Q: A tryptophan on a strand of the target, a BrnT family toxin from the Microgenomates group, lies beneath two loops of this nanobody. What surrounds it?

Target sequence: MTVIKSLVWDDWNIDHIARHNVNPEEVEWVCSTRNVFAKGKQGTYKVIGQTQSGRYLTVIVAPRGRGWFYPVTARDSDKKEKRNVKNKIRT

Starting nanobody: EVQLVESGGGLVQAGGSLGLSCSASGLTFRPQYMGWYRQAPGKQREFVARISIFGFPIYADTVKGRFTISRDNAKNTVYLQMNSLKPEDTAVYYCSSEVDPYDEYWGQGTLVTVSS

Computed backbone of the complex, before any changes:
Amino acid sequence: MTVIKSLVWDDWNIDHIARHNVNPEEVEWVCSTRNVFAKGKQGTYKVIGQTQSGRYLTVIVAPRGRGWFYPVTARDSDKKEKRNVKNKIRT
Amino acid sequence: EVQLVESGGGLVQAGGSLGLSCSASGLTFRPQYMGWYRQAPGKQREFVARISIFGFPIYADTVKGRFTISRDNAKNTVYLQMNSLKPEDTAVYYCSSEVDPYDEYWGQGTLVTVSS
């Protein structure tokens, strides 16, 4: 189950996530497969899930309407975030 | 004026293969997603496949493993390779091009008929 239908990509967010060694394909996978979707700061949302290779990512997205979201940043998930997604996926 | 033109539809026997293409012209910005939907007689339009600007594909469960979507960003063209076709794949196939949430374009459709 996913809330996110589509993502908006531009040069800025591609370059920004690359600084954390994350590529758009990894973000697309996390956002389109089973994940934890939670409210974040200032109208953003946190998306926590695994890439195809099993890497745990936390993606911060901003809504753009009609199920489209803009990935603002992405990083490796911390211990609490990994535990949250493992519990949701296992149930 | 934005135009999406599908090609490659036709009649094919069950188990056969068919390749569709769709060229978009008149776009100011490269689409974030291009894709294919289909509509069988008396049914609602259903999602088939789509592909992101970076080549990440998403497929409907009913076509996974049989269909392959690809795109050529320089030509604003999307392709759908359909293998192991079944009679239930018979439909009008529509090309879509999504620039952003509010700029979405559709082709006129191309008929694919799969006979048993």

A: That is Trp68, in a site spanning strands, loops and helices, including a second tryptophan, Trp9, and the acidic Glu28. Numbering is sequential along each chain, not an antibody scheme, and all mutations are in the binder. Structures and outcomes alike are computed, not measured.

Q: The first step combines Y33F and F56I. Tyr33 in CDR1 touches the target's Ser6, Leu7, Glu28 and Trp68, hydrogen bonding to Glu28 and the Leu7 backbone. Phe56 in CDR2 lies against its Glu25, Glu28 and Trp29. What happens?

A: Computed binding drops sharply, and no reliable pose emerges. Losing the tyrosine hydroxyl may matter, but the two mutations cannot be separated.

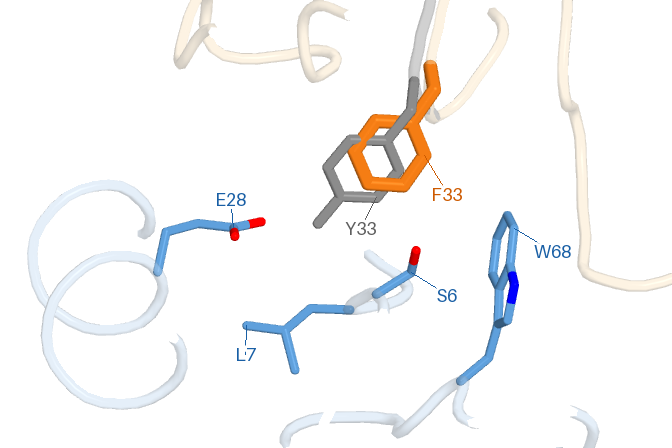
Y33F beside target Ser6, Leu7, Glu28 and Trp68, with the old side chain gray, the new orange and target residues blue. Each close-up shows one of several predicted models, with close polar atoms joined by dashes; some don't hold up in repeat predictions, and the text doesn't count them.

Q: What about R50Y? Arg50 in CDR2 hydrogen bonds to the target's Ser6 and Lys5 backbone.

A: It is predicted to be very harmful, leaving the placement uncertain. Tyrosine probably cannot reproduce arginine's flexible reach and multiple donors.

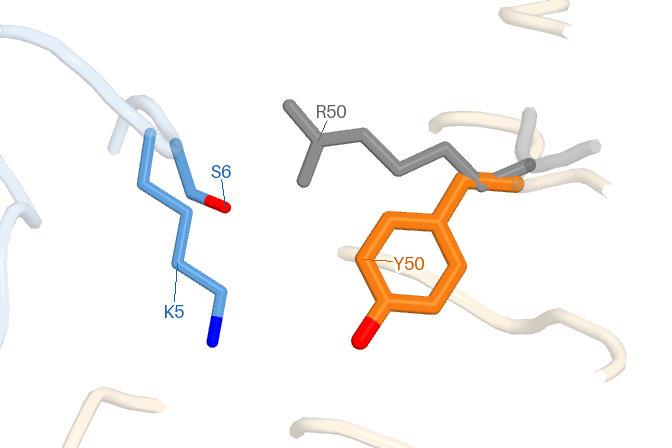
R50Y with target Lys5 and Ser6.

Q: Gln32 in CDR1 rests on the target's Val8 and Trp68 and hydrogen bonds to its Trp9 backbone. How does Q32V fare?

A: It badly underperforms in silico, with no trustworthy pose. Valine is shorter and lacks the amide that likely anchors this loop.

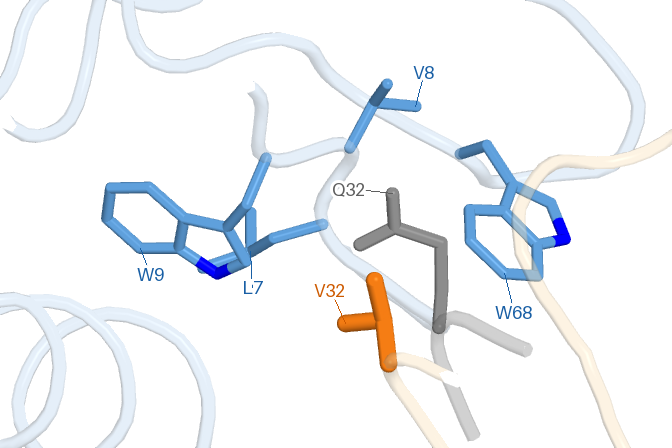
Q32V near target Val8, Trp9 and Trp68.

Q: And Y33R, replacing the ring that touches the target's Ser6, Leu7, Glu28 and Trp68?

A: The variant is predicted to bind far more weakly, and its position is unresolved. Arginine could pair with Glu28, but apparently that cannot replace tyrosine's fit.

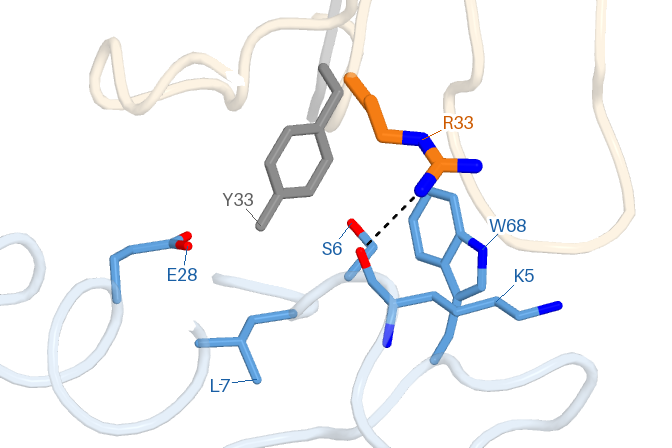
Y33R among target Ser6, Leu7, Glu28 and Trp68.

Q: Now F56I comes with Y102T. Phe56 meets the target's Glu25, Glu28 and Trp29, and Tyr102 in CDR3 meets its Arg66. The result?

A: Computed binding goes down, without a dependable pose. Two rings give way to smaller branched side chains, and either could be responsible.

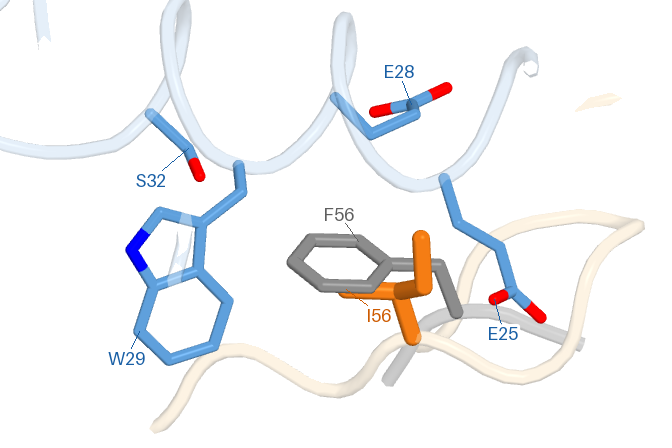
F56I beside target Glu25, Glu28 and Trp29.

Q: What does F56S do against that same helical patch?

A: It is predicted to be harmless, about level with the start, which stays the running best. Ser56 touches only Glu28, while the binder's Ser52 picks up Glu28 and its Gln32 picks up Trp9. Those gains may compensate, and the ring seems dispensable.

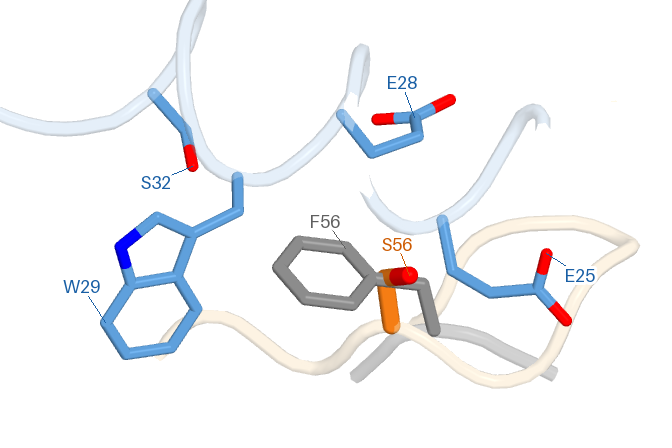
F56S facing target Glu25, Glu28 and Trp29.

Q: Suppose Y33F is paired with D100F. Tyr33 hydrogen bonds to the target's Leu7 and Glu28, while Asp100 in CDR3 only grazes its Trp68.

A: The pair underperforms heavily in silico and yields no credible pose. Both variants carrying Y33F fare poorly, which casts suspicion on losing the hydroxyl, though neither isolates it.

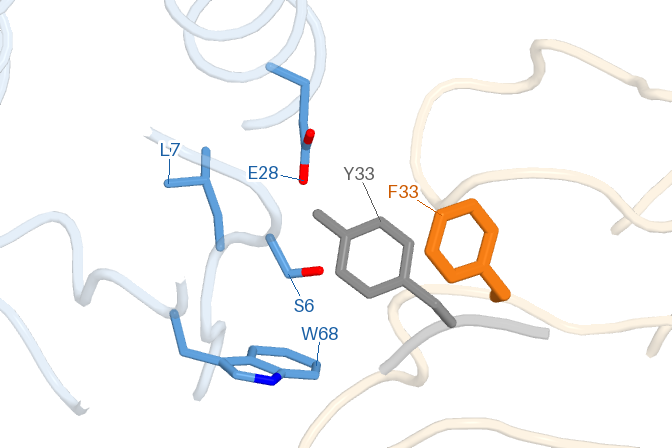
Y33F with target Ser6, Leu7, Glu28 and Trp68.

Q: How about R50W, at the arginine bonded to the target's Lys5 and Ser6?

A: Predicted binding is much weaker, and the complex is uncertain. As with tyrosine, a rigid ring seems a poor substitute at this polar strand edge.

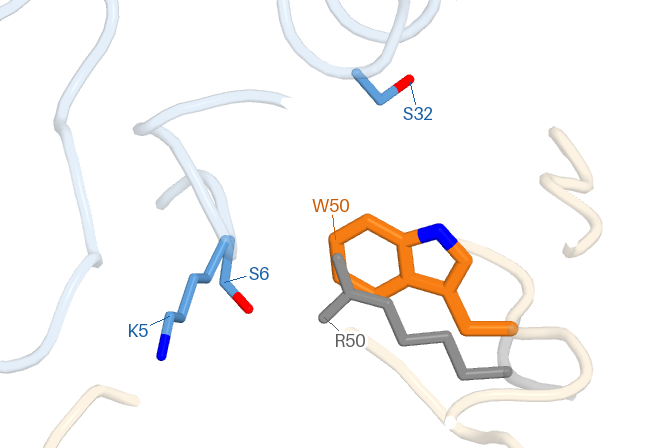
R50W near target Lys5, Ser6 and Ser32.

Q: Next, Y33R joins P101Y. Tyr33 reaches the target's Ser6, Leu7, Glu28 and Trp68. Pro101 in CDR3 sits against its Arg64 and Trp68, with a backbone hydrogen bond to Arg66. What follows?

A: Computed binding falls steeply, with no settled pose. Y33R does that alone, so this says little about proline.

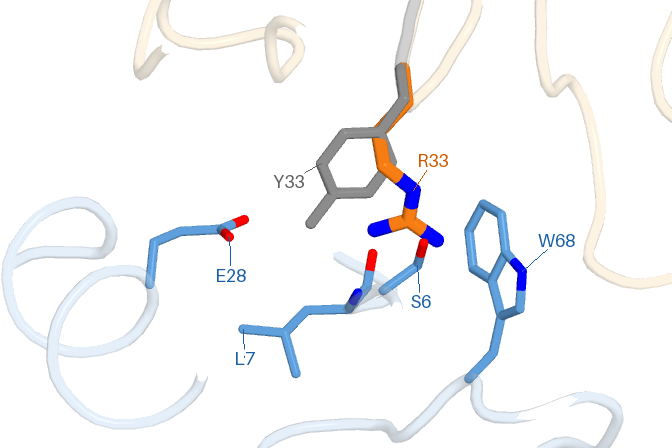
Y33R laid onto the earlier design's pose, with target Ser6, Leu7, Glu28 and Trp68.

Q: Ile53 in CDR2 has no consistent contact with the target. What does I53L do?

A: It outperforms the start in silico and becomes the running best. Leu53 makes no lasting contact either, and the binder's Phe56 loses the target's Glu25. The contacts do not explain the gain.

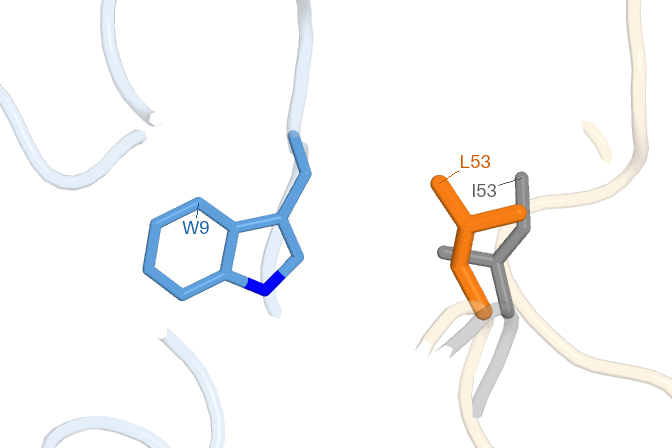
I53L near target Trp9.

Q: With Leu53 in place, what about D100G, where aspartate just brushes the target's Trp68?

A: It is predicted to be helpful and is carried forward. Gly100 also only skims Trp68. Removing a charge or freeing the backbone may help CDR3 settle.

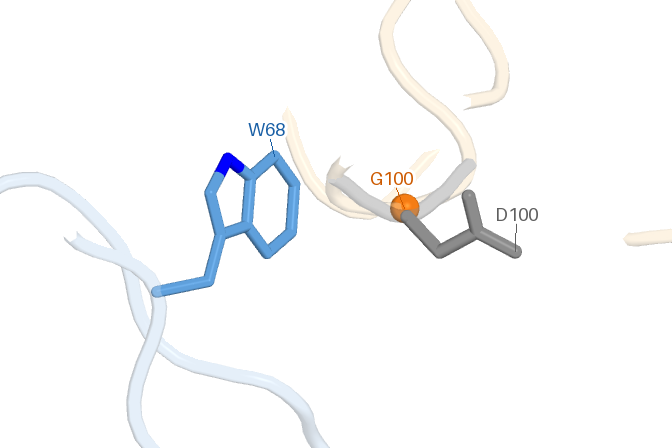
D100G beside target Trp68.

Q: Consider F54L with E98F. Phe54 in CDR2 nestles among the target's Trp9, Ile14, Pro24 and Glu25, and Glu98 in CDR3 leans on its Trp68.

A: Together they are predicted to be very harmful, and no convincing pose remains. Two contact points change at once, so the cause is ambiguous.

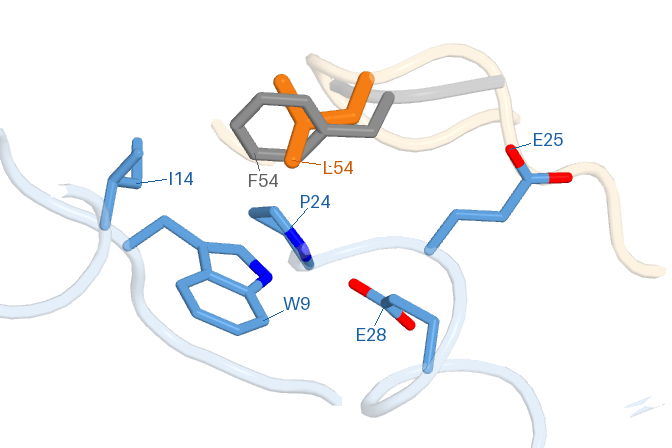
F54L among target Trp9, Ile14, Pro24 and Glu25.

Q: And F56M with V99L? Phe56 now touches the target's Glu28, Trp29 and Ser32, while Val99 in CDR3 hardly reaches its Trp68.

A: This design is predicted to bind more tightly, so both mutations enter the running best. Met56 contacts Glu28 and Trp29, and Leu99 stays marginal. Flexible methionine may suit the helix surface, but neither mutation can take sole credit.

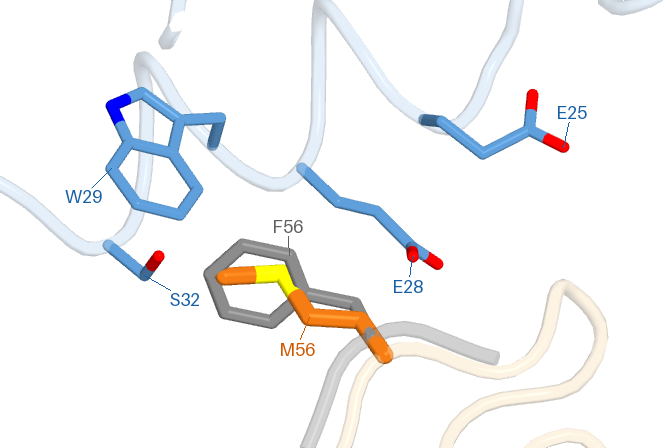
F56M against target Glu28, Trp29 and Ser32.

Q: What of Q32A with G100W? Gln32 holds the target's Val8, Trp68 and Trp9 backbone, and Gly100 is at the fringe of Trp68.

A: Computed binding goes far down. Ala32 keeps only Trp68, while Trp100 spreads over the target's Val8, Arg64 and Trp68. The binder's Pro101 loses Arg64 and Trp68, and its Tyr33 hydrogen bonds to Glu28 in place of Ser52. The missing amide, crowding by tryptophan, or both could be responsible.

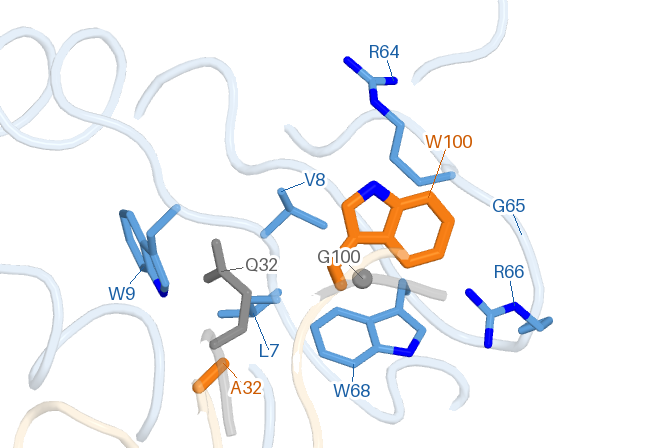
Q32A and G100W with target Val8, Trp9, Arg64 and Trp68.

Q: Does D103E matter, at a CDR3 position without a stable target contact?

A: It is predicted to be neutral and is not kept. Glu103 preserves the charge and likewise stays clear of the target.

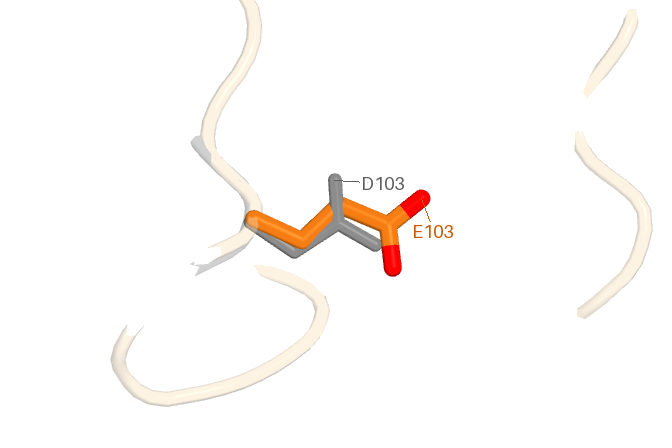
D103E, with no target residue close enough to draw.

Q: And E104D next door, also lacking a regular partner?

A: Computed binding is essentially unchanged, and the running best stands. Asp104 finds no partner either, so length probably matters little here.

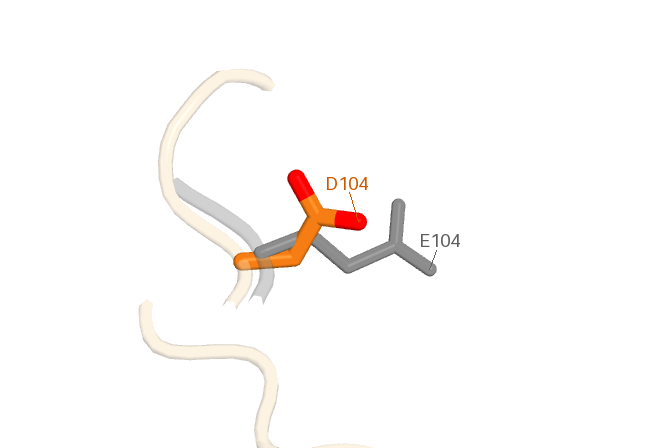
E104D, with no target residue near enough to show.

Q: What does F54L do alone, where the ring meets the target's Trp9, Ile14, Pro24 and Glu25?

A: It underperforms by a wide margin in silico. Leu54 retains all but Glu25. The binder's Met56 shifts from Trp29 to Glu25, and its Ser52 loses the hydrogen bond to Glu28. Leucine probably fills this hollow less well, unsettling CDR2.

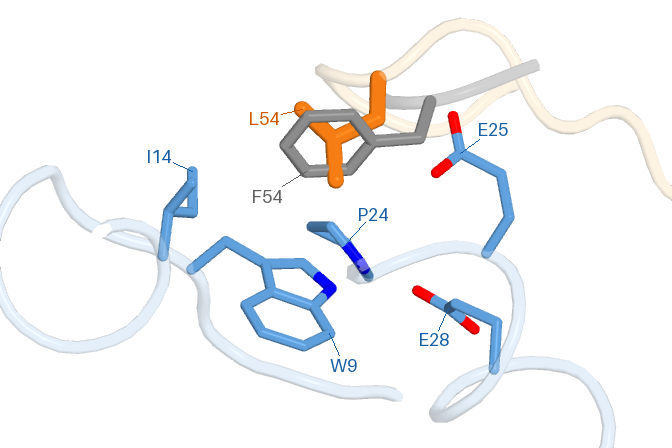
F54L with target Trp9, Ile14, Pro24 and Glu25.

Q: How does Q32R fare, replacing the glutamine on the target's Val8, Trp9 and Trp68?

A: Much weaker binding is predicted. Arg32 makes no persistent contact, and the binder's Phe54 loses Ile14, although its Tyr33 gains a hydrogen bond to Glu28. Arginine has donors, but is likely too long or too charged for this spot.

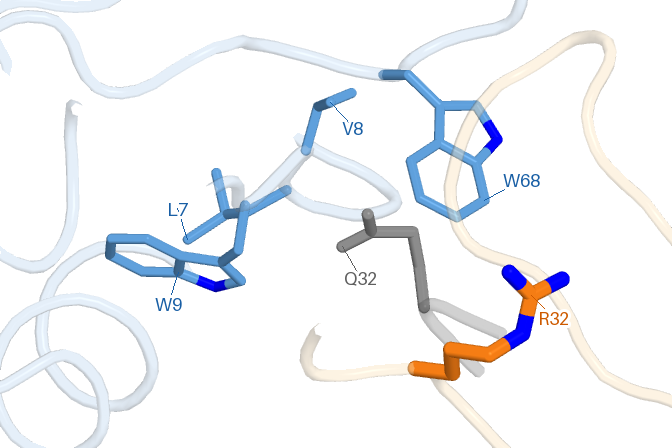
Q32R near target Val8, Trp9 and Trp68.

Q: And F54I, at the ring lying on the target's Trp9, Ile14, Pro24 and Glu25?

A: It is predicted to be strongly harmful. Ile54 trades Ile14 for Glu28, the binder's Met56 again swaps Trp29 for Glu25, and its Ser52 loses the bond to Glu28. Hydrophobicity alone appears insufficient without the broad, flat ring.

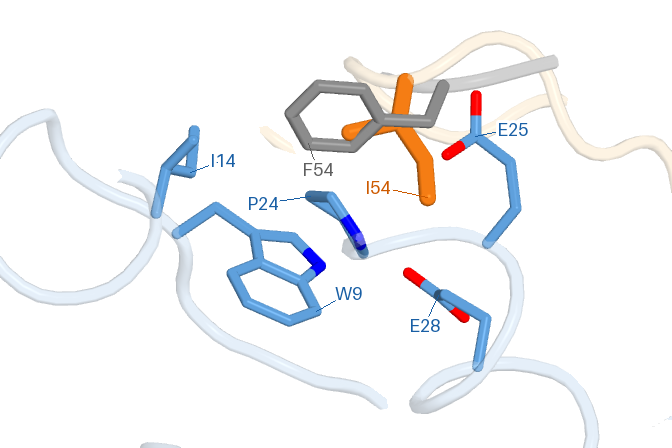
F54I among target Trp9, Pro24, Glu25 and Glu28.

Q: Which design comes out best overall?

A: The one carrying I53L, F56M, V99L and D100G. It far outperforms the start in silico, with a confidently predicted interface.

Final nanobody: EVQLVESGGGLVQAGGSLGLSCSASGLTFRPQYMGWYRQAPGKQREFVARISLFGMPIYADTVKGRFTISRDNAKNTVYLQMNSLKPEDTAVYYCSSELGPYDEYWGQGTLVTVSS

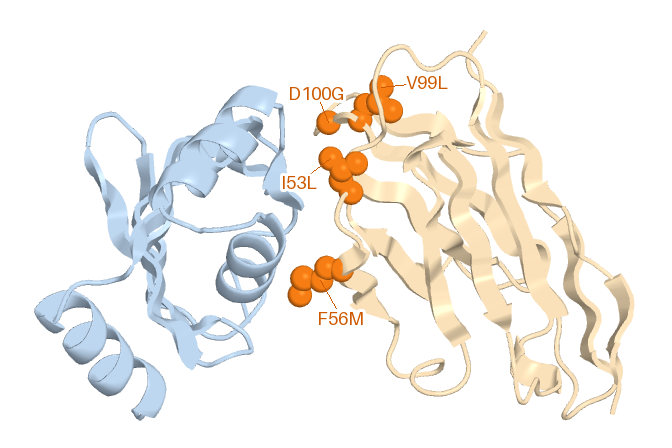
The whole final complex, target pale blue and binder pale orange, with side chains that differ from the start as orange spheres.

Q: So what does this target want from a binder?

A: The predictions favor keeping three side chains along the target's strand from Lys5 to Trp9: glutamine at binder position 32 for the Trp9 backbone, tyrosine at 33 for the Leu7 backbone and Trp68, and arginine at 50 for Lys5 and Ser6. They also favor phenylalanine at 54 against the target's Trp9, Ile14 and Pro24.

In the final model, the binder's Ser52 hydrogen bonds to Glu28, and its Glu98, Pro101 and Tyr102 cover Trp68, Arg64 and Arg66, though none is mutated alone. Position 56 accepts serine or methionine. The predicted gains come from there and the margins, with leucine at 53, glycine at 100, and Leu99 alongside Met56.

The substitutions to avoid, on these predictions, are aromatics at 50, valine or arginine at 32, arginine at 33, and leucine or isoleucine at 54. Phenylalanine at 33, isoleucine at 56 and large rings at 100 are suspect, but appear only in combinations.